# Mutating a minibinder against a thermostable hemolysin

The surface this binder covers is a largely helical face of a thermostable hemolysin from Aquisalimonas, where nonpolar and aromatic side chains lie between charged edges. The 86-residue minibinder meets it mainly with two helices and the loop that follows them. All structures and binding changes here come from a computational model of the interface, not from measurement.

Target sequence: MDSQLLYSHDQIRPFAEMFSSVCRNPVDIDYFGGADRVRAFFRGDHMVGGYVVNARQPLRYLQMIPGPQREQKAISSILDGGDACEIACLWLNRARLTTQQRNNVYLLAAMDALATRRRWVVGGSISPKLAQTQKRVLPRVLYTGPWDYEGSPPEAQIYCANWWQLAAMITAAYSRTTMEDFLRRNWARLRGQRTRWR

Starting binder: DDDDDDEEFEFDLLALVKRTIARFGERGSSDEERDLFFMLLFAFLQNASRRRGGFPLPDERVFFPDPERRRRFAEFERELYRRFRR

Co-folded model of the target and the binder:
């Protein structure tokens, strides 16, 4: 699985079309072209997933909150304060991806978001299942309810974390594998088994 | 042997990353402290990723998009190696 940052309209148009065909979440095509990062993932010639990282205002997730709620201080101070980025339009062809490959998409998205140097990292989902999973990483719920488009599910969510919370999660993911690999390589030596040949 | 030295370096970086995150959680950070931490975090992730198959490398083009940030990271990394890898 290879990742690619998309820059040109010719690269971005296929991404936007693929996202629209996979997800019931409407997105203005100009959003993809204006975003800080559009990253796609490929297996051979097949696009199998991707996401957008954007720190340019107005944030998509702010615009997805209905007008009255959008102006609440608890929401606007984070989403309209000029110090947030968002991970948006994340999609995966789960049938073509292993669990580790899916985790790698999320890890890259988090790293791309941290690289914006914004205080807040924002996510969202119209799927309760995906929201439950993503809230383990972005635990502060900003909004629950329908998003500002016709046909939105009634329990869509928008959530965030501070950048250092996200940095801690990424560090833990890499360090856990490091520690596990160390213990695995040295386990026979630590147990005193007859693998003492070197 | 080179693998053992790289592993030791990785654990040294991890310890420093964890200490820095704990401090930020207790008292926050300045923009300058945050920028220094991102260079440290990138160095750790790059090192850990190179030692492990299946994990993504952090994207240098994204973390350090301009020449000034790249120069600062190169200087930071040289100092980090001097301190921990000698």
């Amino acid at each position: 699985m290879d990742s690619q940052l998309l820059y040109s309209h010719d690269q971005i148009r296929p991404f936007a079309e693929m996202f629209s065909s996979v997800c019931r979440n409407p997105v203005d095509i100009d959003y993809f072209g204006g975003a800080d990062r559009v990253r796609a993932f490929f297996r051979g010639d097949h696009m199998v997933g991707g996401y957008v990282v954007n720190a340019r205002q107005p944030l998509r997730y702010l615009q997805m909150i209905p007008g009255p709620q959008r102006e609440q201080k608890a929401i606007s101070s984070i989403l309209d304060g000029g110090d947030a980025c968002e991970i948006a339009c994340l999609w995966l062809n789960r049938a073509r991806l292993t669990t580790q490959q899916r985790n790698n998409v999320y890890l890259l998205a988090a790293m791309d978001a941290l690289a914006t140097r914004r205080r807040w990292v924002v996510g969202g989902s119209i799927s309760p299942k995906l929201a439950q999973t993503q809230k383990r990483v972005l635990p502060r719920v900003l909004y629950t309810g329908p998003w500002d488009y016709e046909g939105s599910p009634p329990e869509a969510q928008i959530y965030c974390a501070n950048w250092w919370q996200l940095a801690a999660m990424i560090t833990a993911a890499y360090s856990r594998t490091t520690m596990e690999d160390f213990l695995r390589r040295n386990w026979a030596r630590l147990r005193g088994q007859r693998t003492r040949w070197r | 042997d080179d693998d053992d030295d790289d592993e030791e370096f990785e654990f040294d970086l991890l310890a420093l990353v964890k200490r820095t995150i704990a401090r930020f959680g207790e008292r926050g950070s300045s923009d300058e402290e945050r920028d220094l931490f991102f260079m440290l975090l990138f160095a750790f992730l790059q090192n850990a990723s190179r030692r492990r198959g299946g994990f993504p490398l952090p994207d240098e083009r994204v973390f350090f998009p301009d020449p000034e940030r790249r120069r600062r990271f190169a200087e930071f990394e040289r100092e980090l190696y001097r301190r921990f890898r000698r």

Each design adds binder mutations to the best design so far and is compared with it.

## The two helices and their aromatic partners

What happens when Glu7Asp, Phe37His, Ala48Val and Arg51Phe are made together? The design scores far below the start, with no reliable placement on the target. Glu7 originally pairs with target Arg185, Phe37 rests against Trp163 and Ala167, and Ala48 touches Tyr174. Polar histidine may suit that nonpolar patch poorly, but no mutation is tested alone.

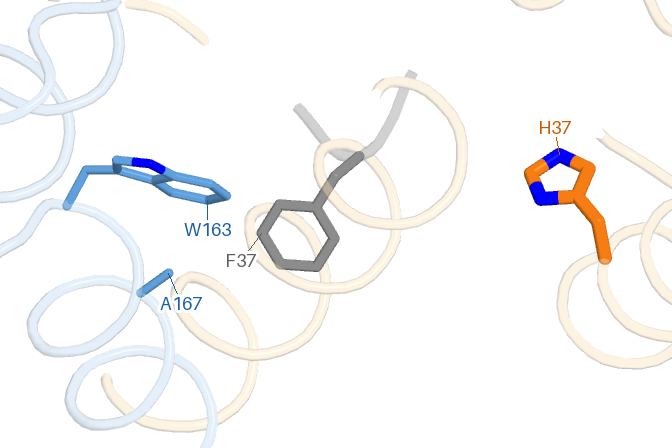
Phe37His, overlaid on the earlier pose, beside target Trp163 and Ala167, with the old side chain gray, the new one orange and target residues blue. Only one of the repeated predictions is pictured each time, with dashes for its possible hydrogen bonds; the text counts only contacts that most of the models share.

How do Arg34Met and Phe38Leu fare in the second helix? They are predicted to bind better, and both carry forward. Met34 gives up arginine's hydrogen bond to the target's Arg117 backbone and lies against Arg117, Arg119 and Trp163. Leu38 keeps phenylalanine's partners, while binder Asp31 gains a salt bridge to target Arg119. Removing a positive charge beside target arginines plausibly helps.

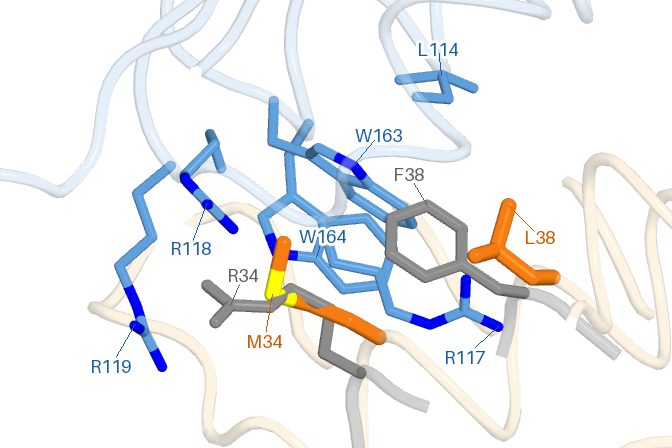
Arg34Met and Phe38Leu among target Leu114, Arg117, Arg119 and Trp163.

What about Glu7Asp, Ile21Val, Arg52Gly and Phe64Ala? This set is expected to hurt badly, and its binding pose is uncertain. Every side chain shrinks, including Ile21, which covers target Trp164, Ala167, Ala168 and Thr171, and Arg52, which pairs with Asp181. Losses in packing and charge pairing may add up.

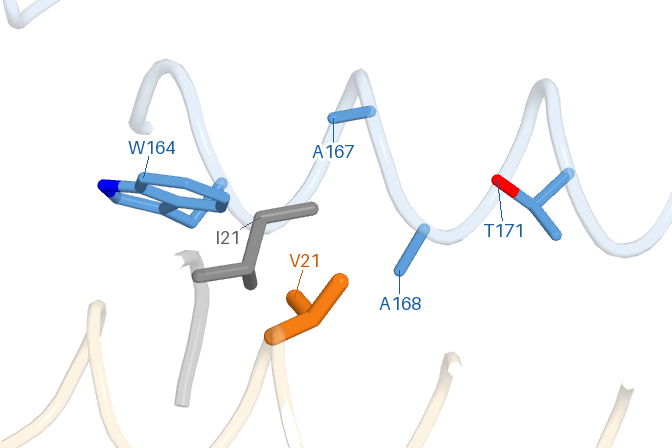
Ile21Val near target Trp164, Ala167, Ala168 and Thr171.

Can the binder take Leu14His, Phe37Leu, Arg51Ile and Pro56Val? The prediction is severe damage, with no dependable pose. Pro56 normally nestles among target Asn104, Leu108, Met111 and Tyr174, and valine may loosen that stretch of loop. Leu14's contact with target Ser175 and Phe37's with the tryptophans are also at stake.

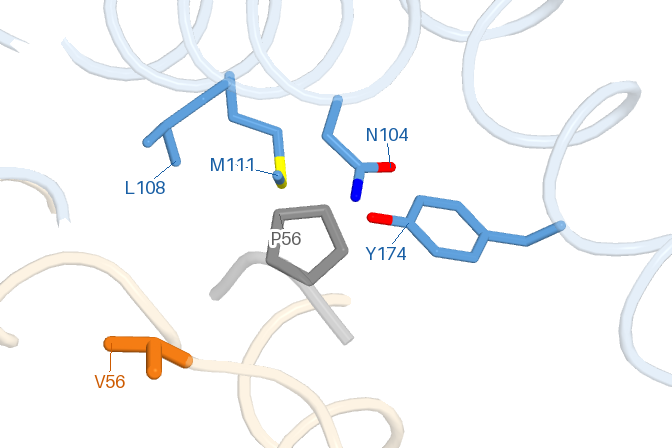
Pro56Val, overlaid on the earlier pose, near target Asn104, Leu108, Met111 and Tyr174.

What does Leu45Pro do alone? It scores far below the best design so far, and the model cannot place it confidently. Leu45 touches target Tyr174 from within the second helix. Proline lacks the backbone NH that helical hydrogen bonding needs, so it probably distorts the helix as well as removing that packing.

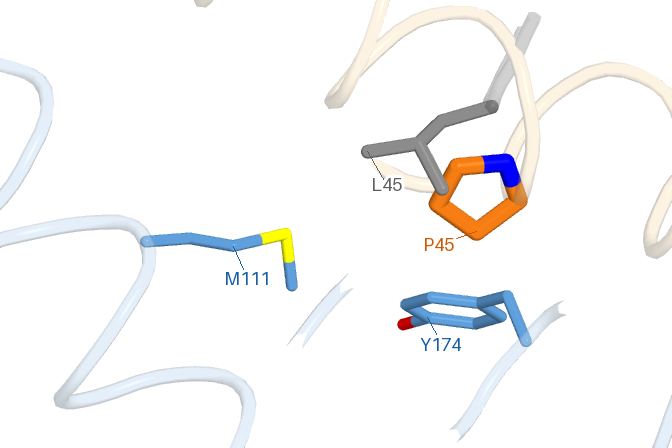
Leu45Pro, overlaid on the earlier pose, beside target Met111 and Tyr174.

## The loop and the surface around target Met111 and Tyr174

How does the loop respond to Pro58Val and Phe63Val? Predicted binding is much worse. Pro58 lies against target Leu108 and Met111, while Phe63 covers Met111 and Ala115 and bonds through its backbone to Arg117. Both valines merely graze the target, suggesting that they cannot fill the same space.

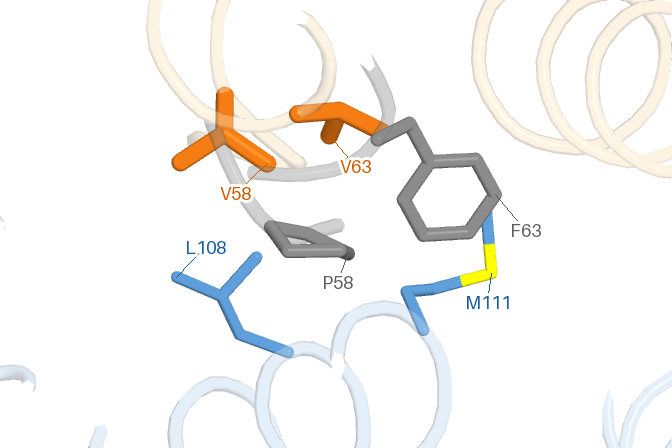
Pro58Val and Phe63Val near target Leu108 and Met111, with the old binder overlaid on the new pose.

What comes of adding a hydroxyl with Phe44Tyr? It is predicted to be advantageous and joins the best design so far. The ring still meets target Tyr174, and the side chain now hydrogen-bonds to the backbone of Ser175. Gaining a polar contact while keeping aromatic packing is the likely benefit, although other contacts shift too.

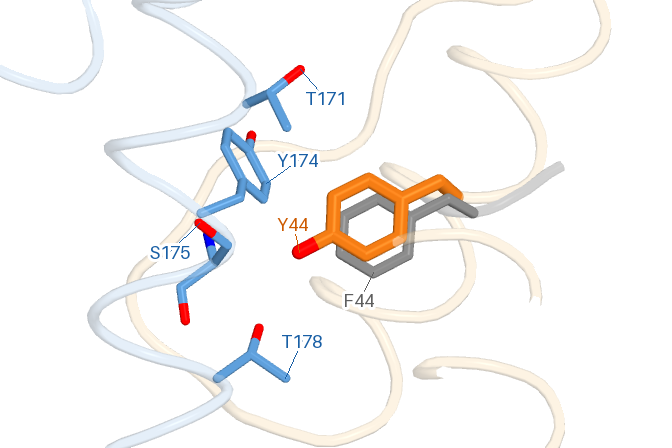
Phe44Tyr beside target Thr171, Tyr174, Ser175 and Thr178.

Where do Lys18Leu, Arg52Lys, Arg61Glu and Phe63Glu lead? The design scores far lower and has no trustworthy pose. Lysine keeps Arg52's charge but may not reproduce its bonds to target Tyr174, Thr178 and Asp181. Glu63 brings a charge to the nonpolar site by target Met111 and Ala115, a plausible liability.

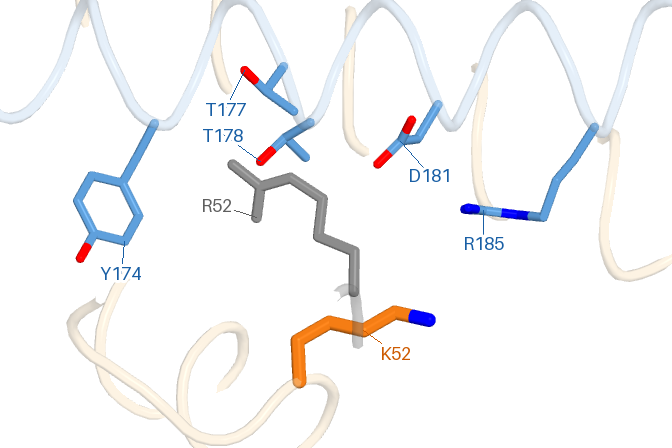
Arg52Lys, overlaid on the earlier pose, near target Tyr174, Thr178 and Asp181.

## Contacts around the rim

What follows from Leu14Ser, Phe24Ile, Asp35Gly and Arg61Phe? They are expected to hurt greatly, leaving the placement unresolved. Phe61 removes a like charge near target Arg39, but the design also loses Asp35's salt-bridge group for Arg117 and Phe24's ring against Trp164. Glycine may additionally destabilize the second helix.

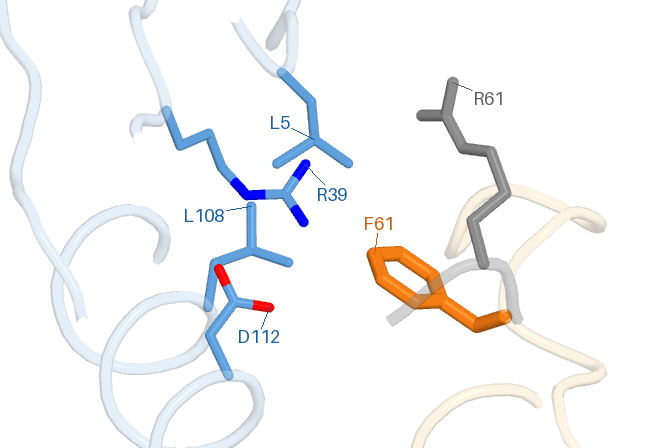
Arg61Phe, overlaid on the earlier pose, near target Leu5, Arg39, Leu108 and Asp112.

And Phe11Leu, Phe24Tyr, Arg52His and Phe55Leu? The combination scores above the best design so far, and all four are kept. His52 hydrogen-bonds to target Asp181 where arginine made a salt bridge, Tyr24 stays on Trp164, and Leu55 retains Tyr174 and Thr177. Leu11 loses steady contact altogether. With several interactions gone, the contacts do not readily explain the gain.

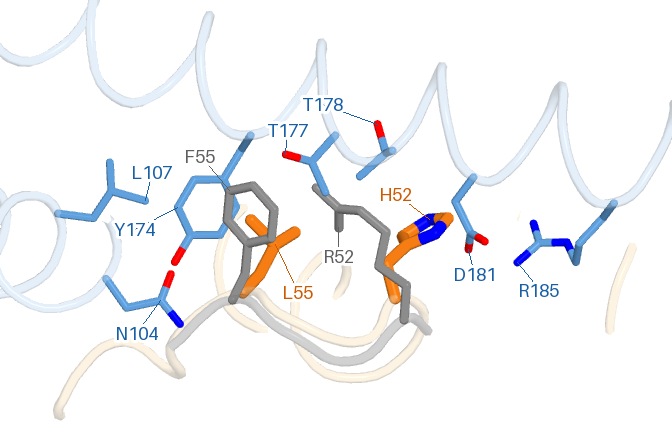
Arg52His and Phe55Leu near target Tyr174, Thr177, Thr178 and Asp181.

Does it matter if Tyr24Phe is paired with Phe76Tyr? Predicted binding is about the same, so neither is adopted. Either ring at binder position 24 rests on target Trp164, suggesting that the hydroxyl contributes little. Position 76, in the third helix, makes no lasting target contact in either form.

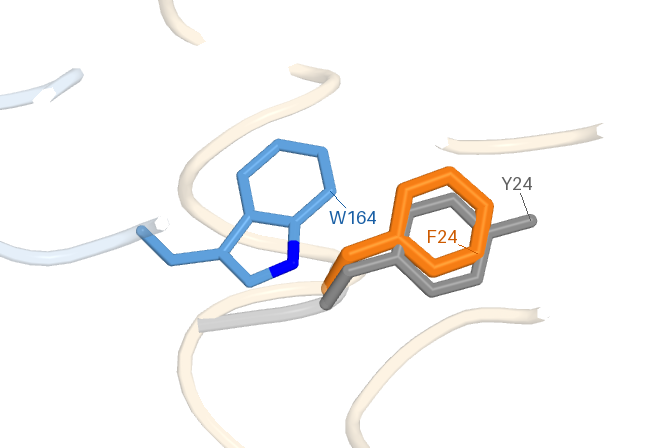
Tyr24Phe against target Trp164.

What is the effect of Gly25Glu with Arg61Glu? The pair is predicted to be tolerated, without an advantage, and is left behind. Glu25 reaches target Trp164, which glycine only brushes. Glu61 trades a like-charge encounter with target Arg39 for a hydrogen bond to Tyr7. Contacts that look attractive need not improve a prediction.

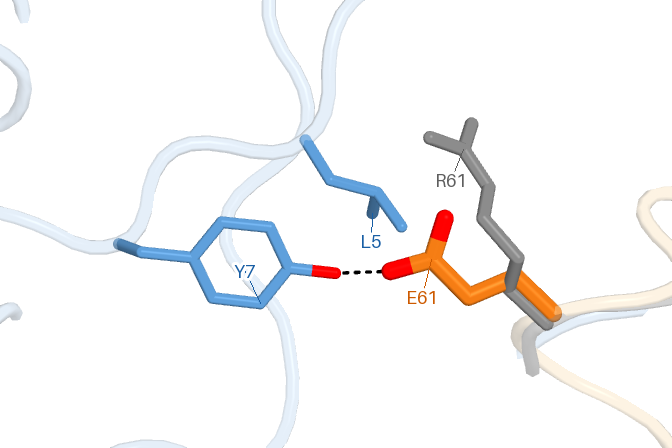
Arg61Glu near target Leu5 and Tyr7.

## The patch by target Leu114 and its borders

How do Leu14Ile, Leu38Val, Phe63Tyr and Phe64Tyr turn out? Conservative as they look, they score far lower, and no convincing pose emerges. Valine may fall short of Leu38's partners, target Leu114, Arg117 and Trp163, and Tyr63's hydroxyl may fit poorly near Met111 and Ala115. Their separate effects are unknown.

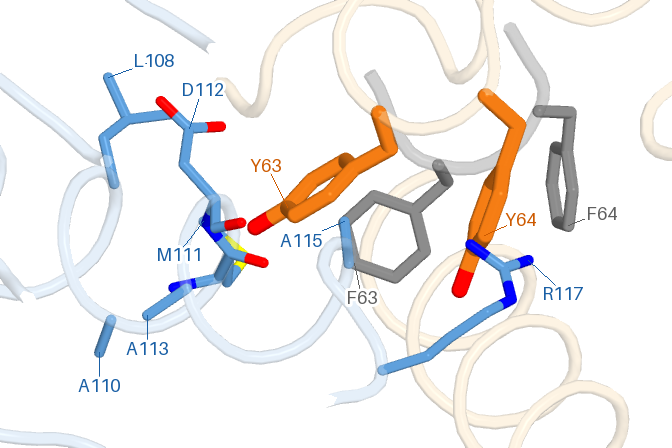
Phe63Tyr and Phe64Tyr, overlaid on the earlier pose, near target Met111, Ala115 and Arg117.

What if Asp35Glu lengthens an acidic side chain? The design scores about level and is not retained. The salt bridge to target Arg117 survives, although binder Leu38 loses touch with Leu114. Either length seems able to reach the flexible arginine.

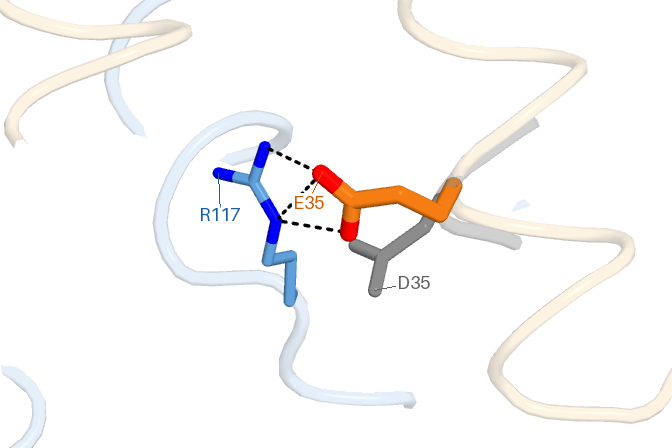
Asp35Glu beside target Arg117.

What do Leu45Trp and Phe63His bring? The design is predicted to bind worse. Trp45 adds target Leu114 to leucine's partners, Met111, Ile170 and Tyr174. His63 stays by Met111 and Ala115 but exchanges a bond to Arg117 for one to Met111's backbone. Binder Phe37 also loses contact with target Ala167. Crowding by tryptophan or histidine's polarity could be responsible.

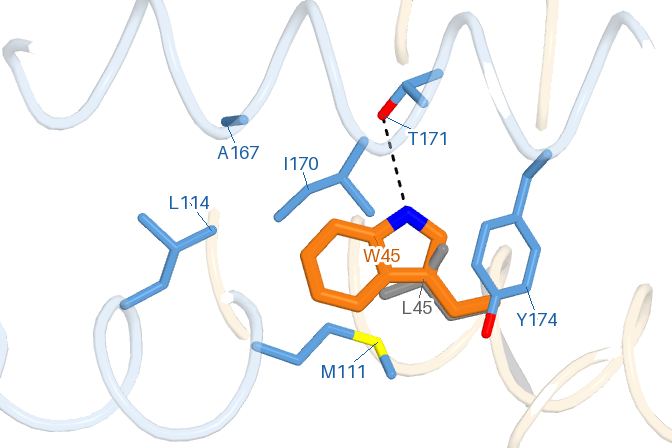
Leu45Trp among target Met111, Leu114, Ile170 and Tyr174.

How about Glu7Asn with Gly54Ala? Predicted binding barely moves, and the best design so far stands. Asn7 lets go of target Phe182, while Ala54 preserves the backbone hydrogen bond to Asn104. That bond evidently does not require glycine.

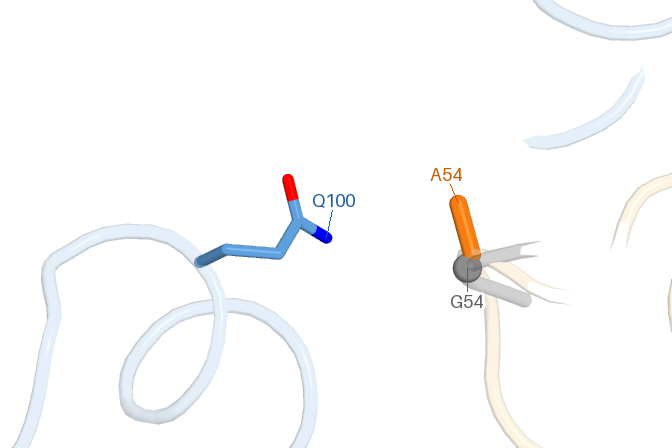
Gly54Ala near target Gln100.

What happens with Leu41Lys alone? It is predicted to be highly damaging, with no settled pose. Leu41 only grazes target Leu114 and Thr171, but sits between interface residues of the second helix. Lysine probably buries an unpaired charge or disturbs the binder's own packing.

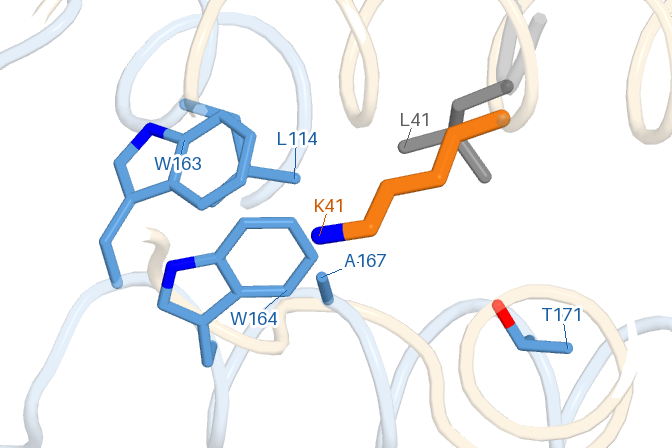
Leu41Lys, overlaid on the earlier pose, near target Leu114, Trp163, Ala167 and Thr171.

## The whole interface

The best design overall carries Phe11Leu, Phe24Tyr, Arg34Met, Phe38Leu, Phe44Tyr, Arg52His and Phe55Leu. It scores far above the start, with a confidently predicted interface.

Final binder: DDDDDDEEFELDLLALVKRTIARYGERGSSDEEMDLFLMLLFAYLQNASRRHGGLPLPDERVFFPDPERRRRFAEFERELYRRFRR

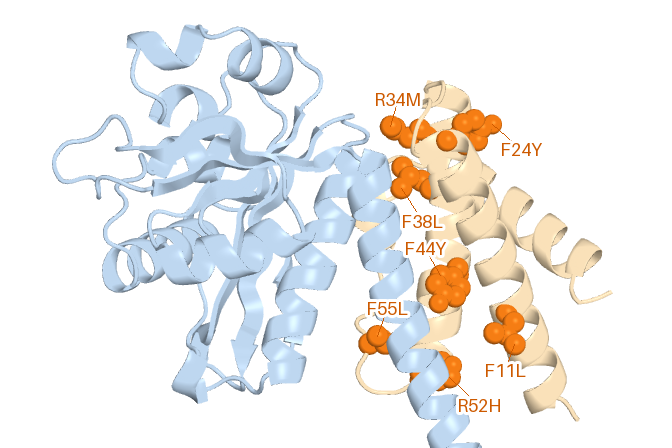
The final complex, with the target pale blue, the binder pale orange and side chains that differ from the start as orange spheres.

The predictions favor nonpolar coverage of target Trp163, Trp164 and Leu114, supplied by binder Ile21, Met34, Phe37 and Leu38, with an aromatic ring at 24. Around target Met111 and Tyr174, they favor Tyr44, Leu45, Pro56 and Phe63. Tyr44 is supported by a single mutation, although its hydrogen bond is not seen in the final complex.

At the edges, the favored design sets acidic binder residues 31, 35 and 59 against target Arg119, Arg117 and Arg39, and offers His52 as a hydrogen-bond partner for Asp181.

The clearest things to avoid, by these predictions, are proline at binder position 45 and lysine at 41. Replacing Phe63 also looks risky, since every such design scores lower, though always with other mutations present.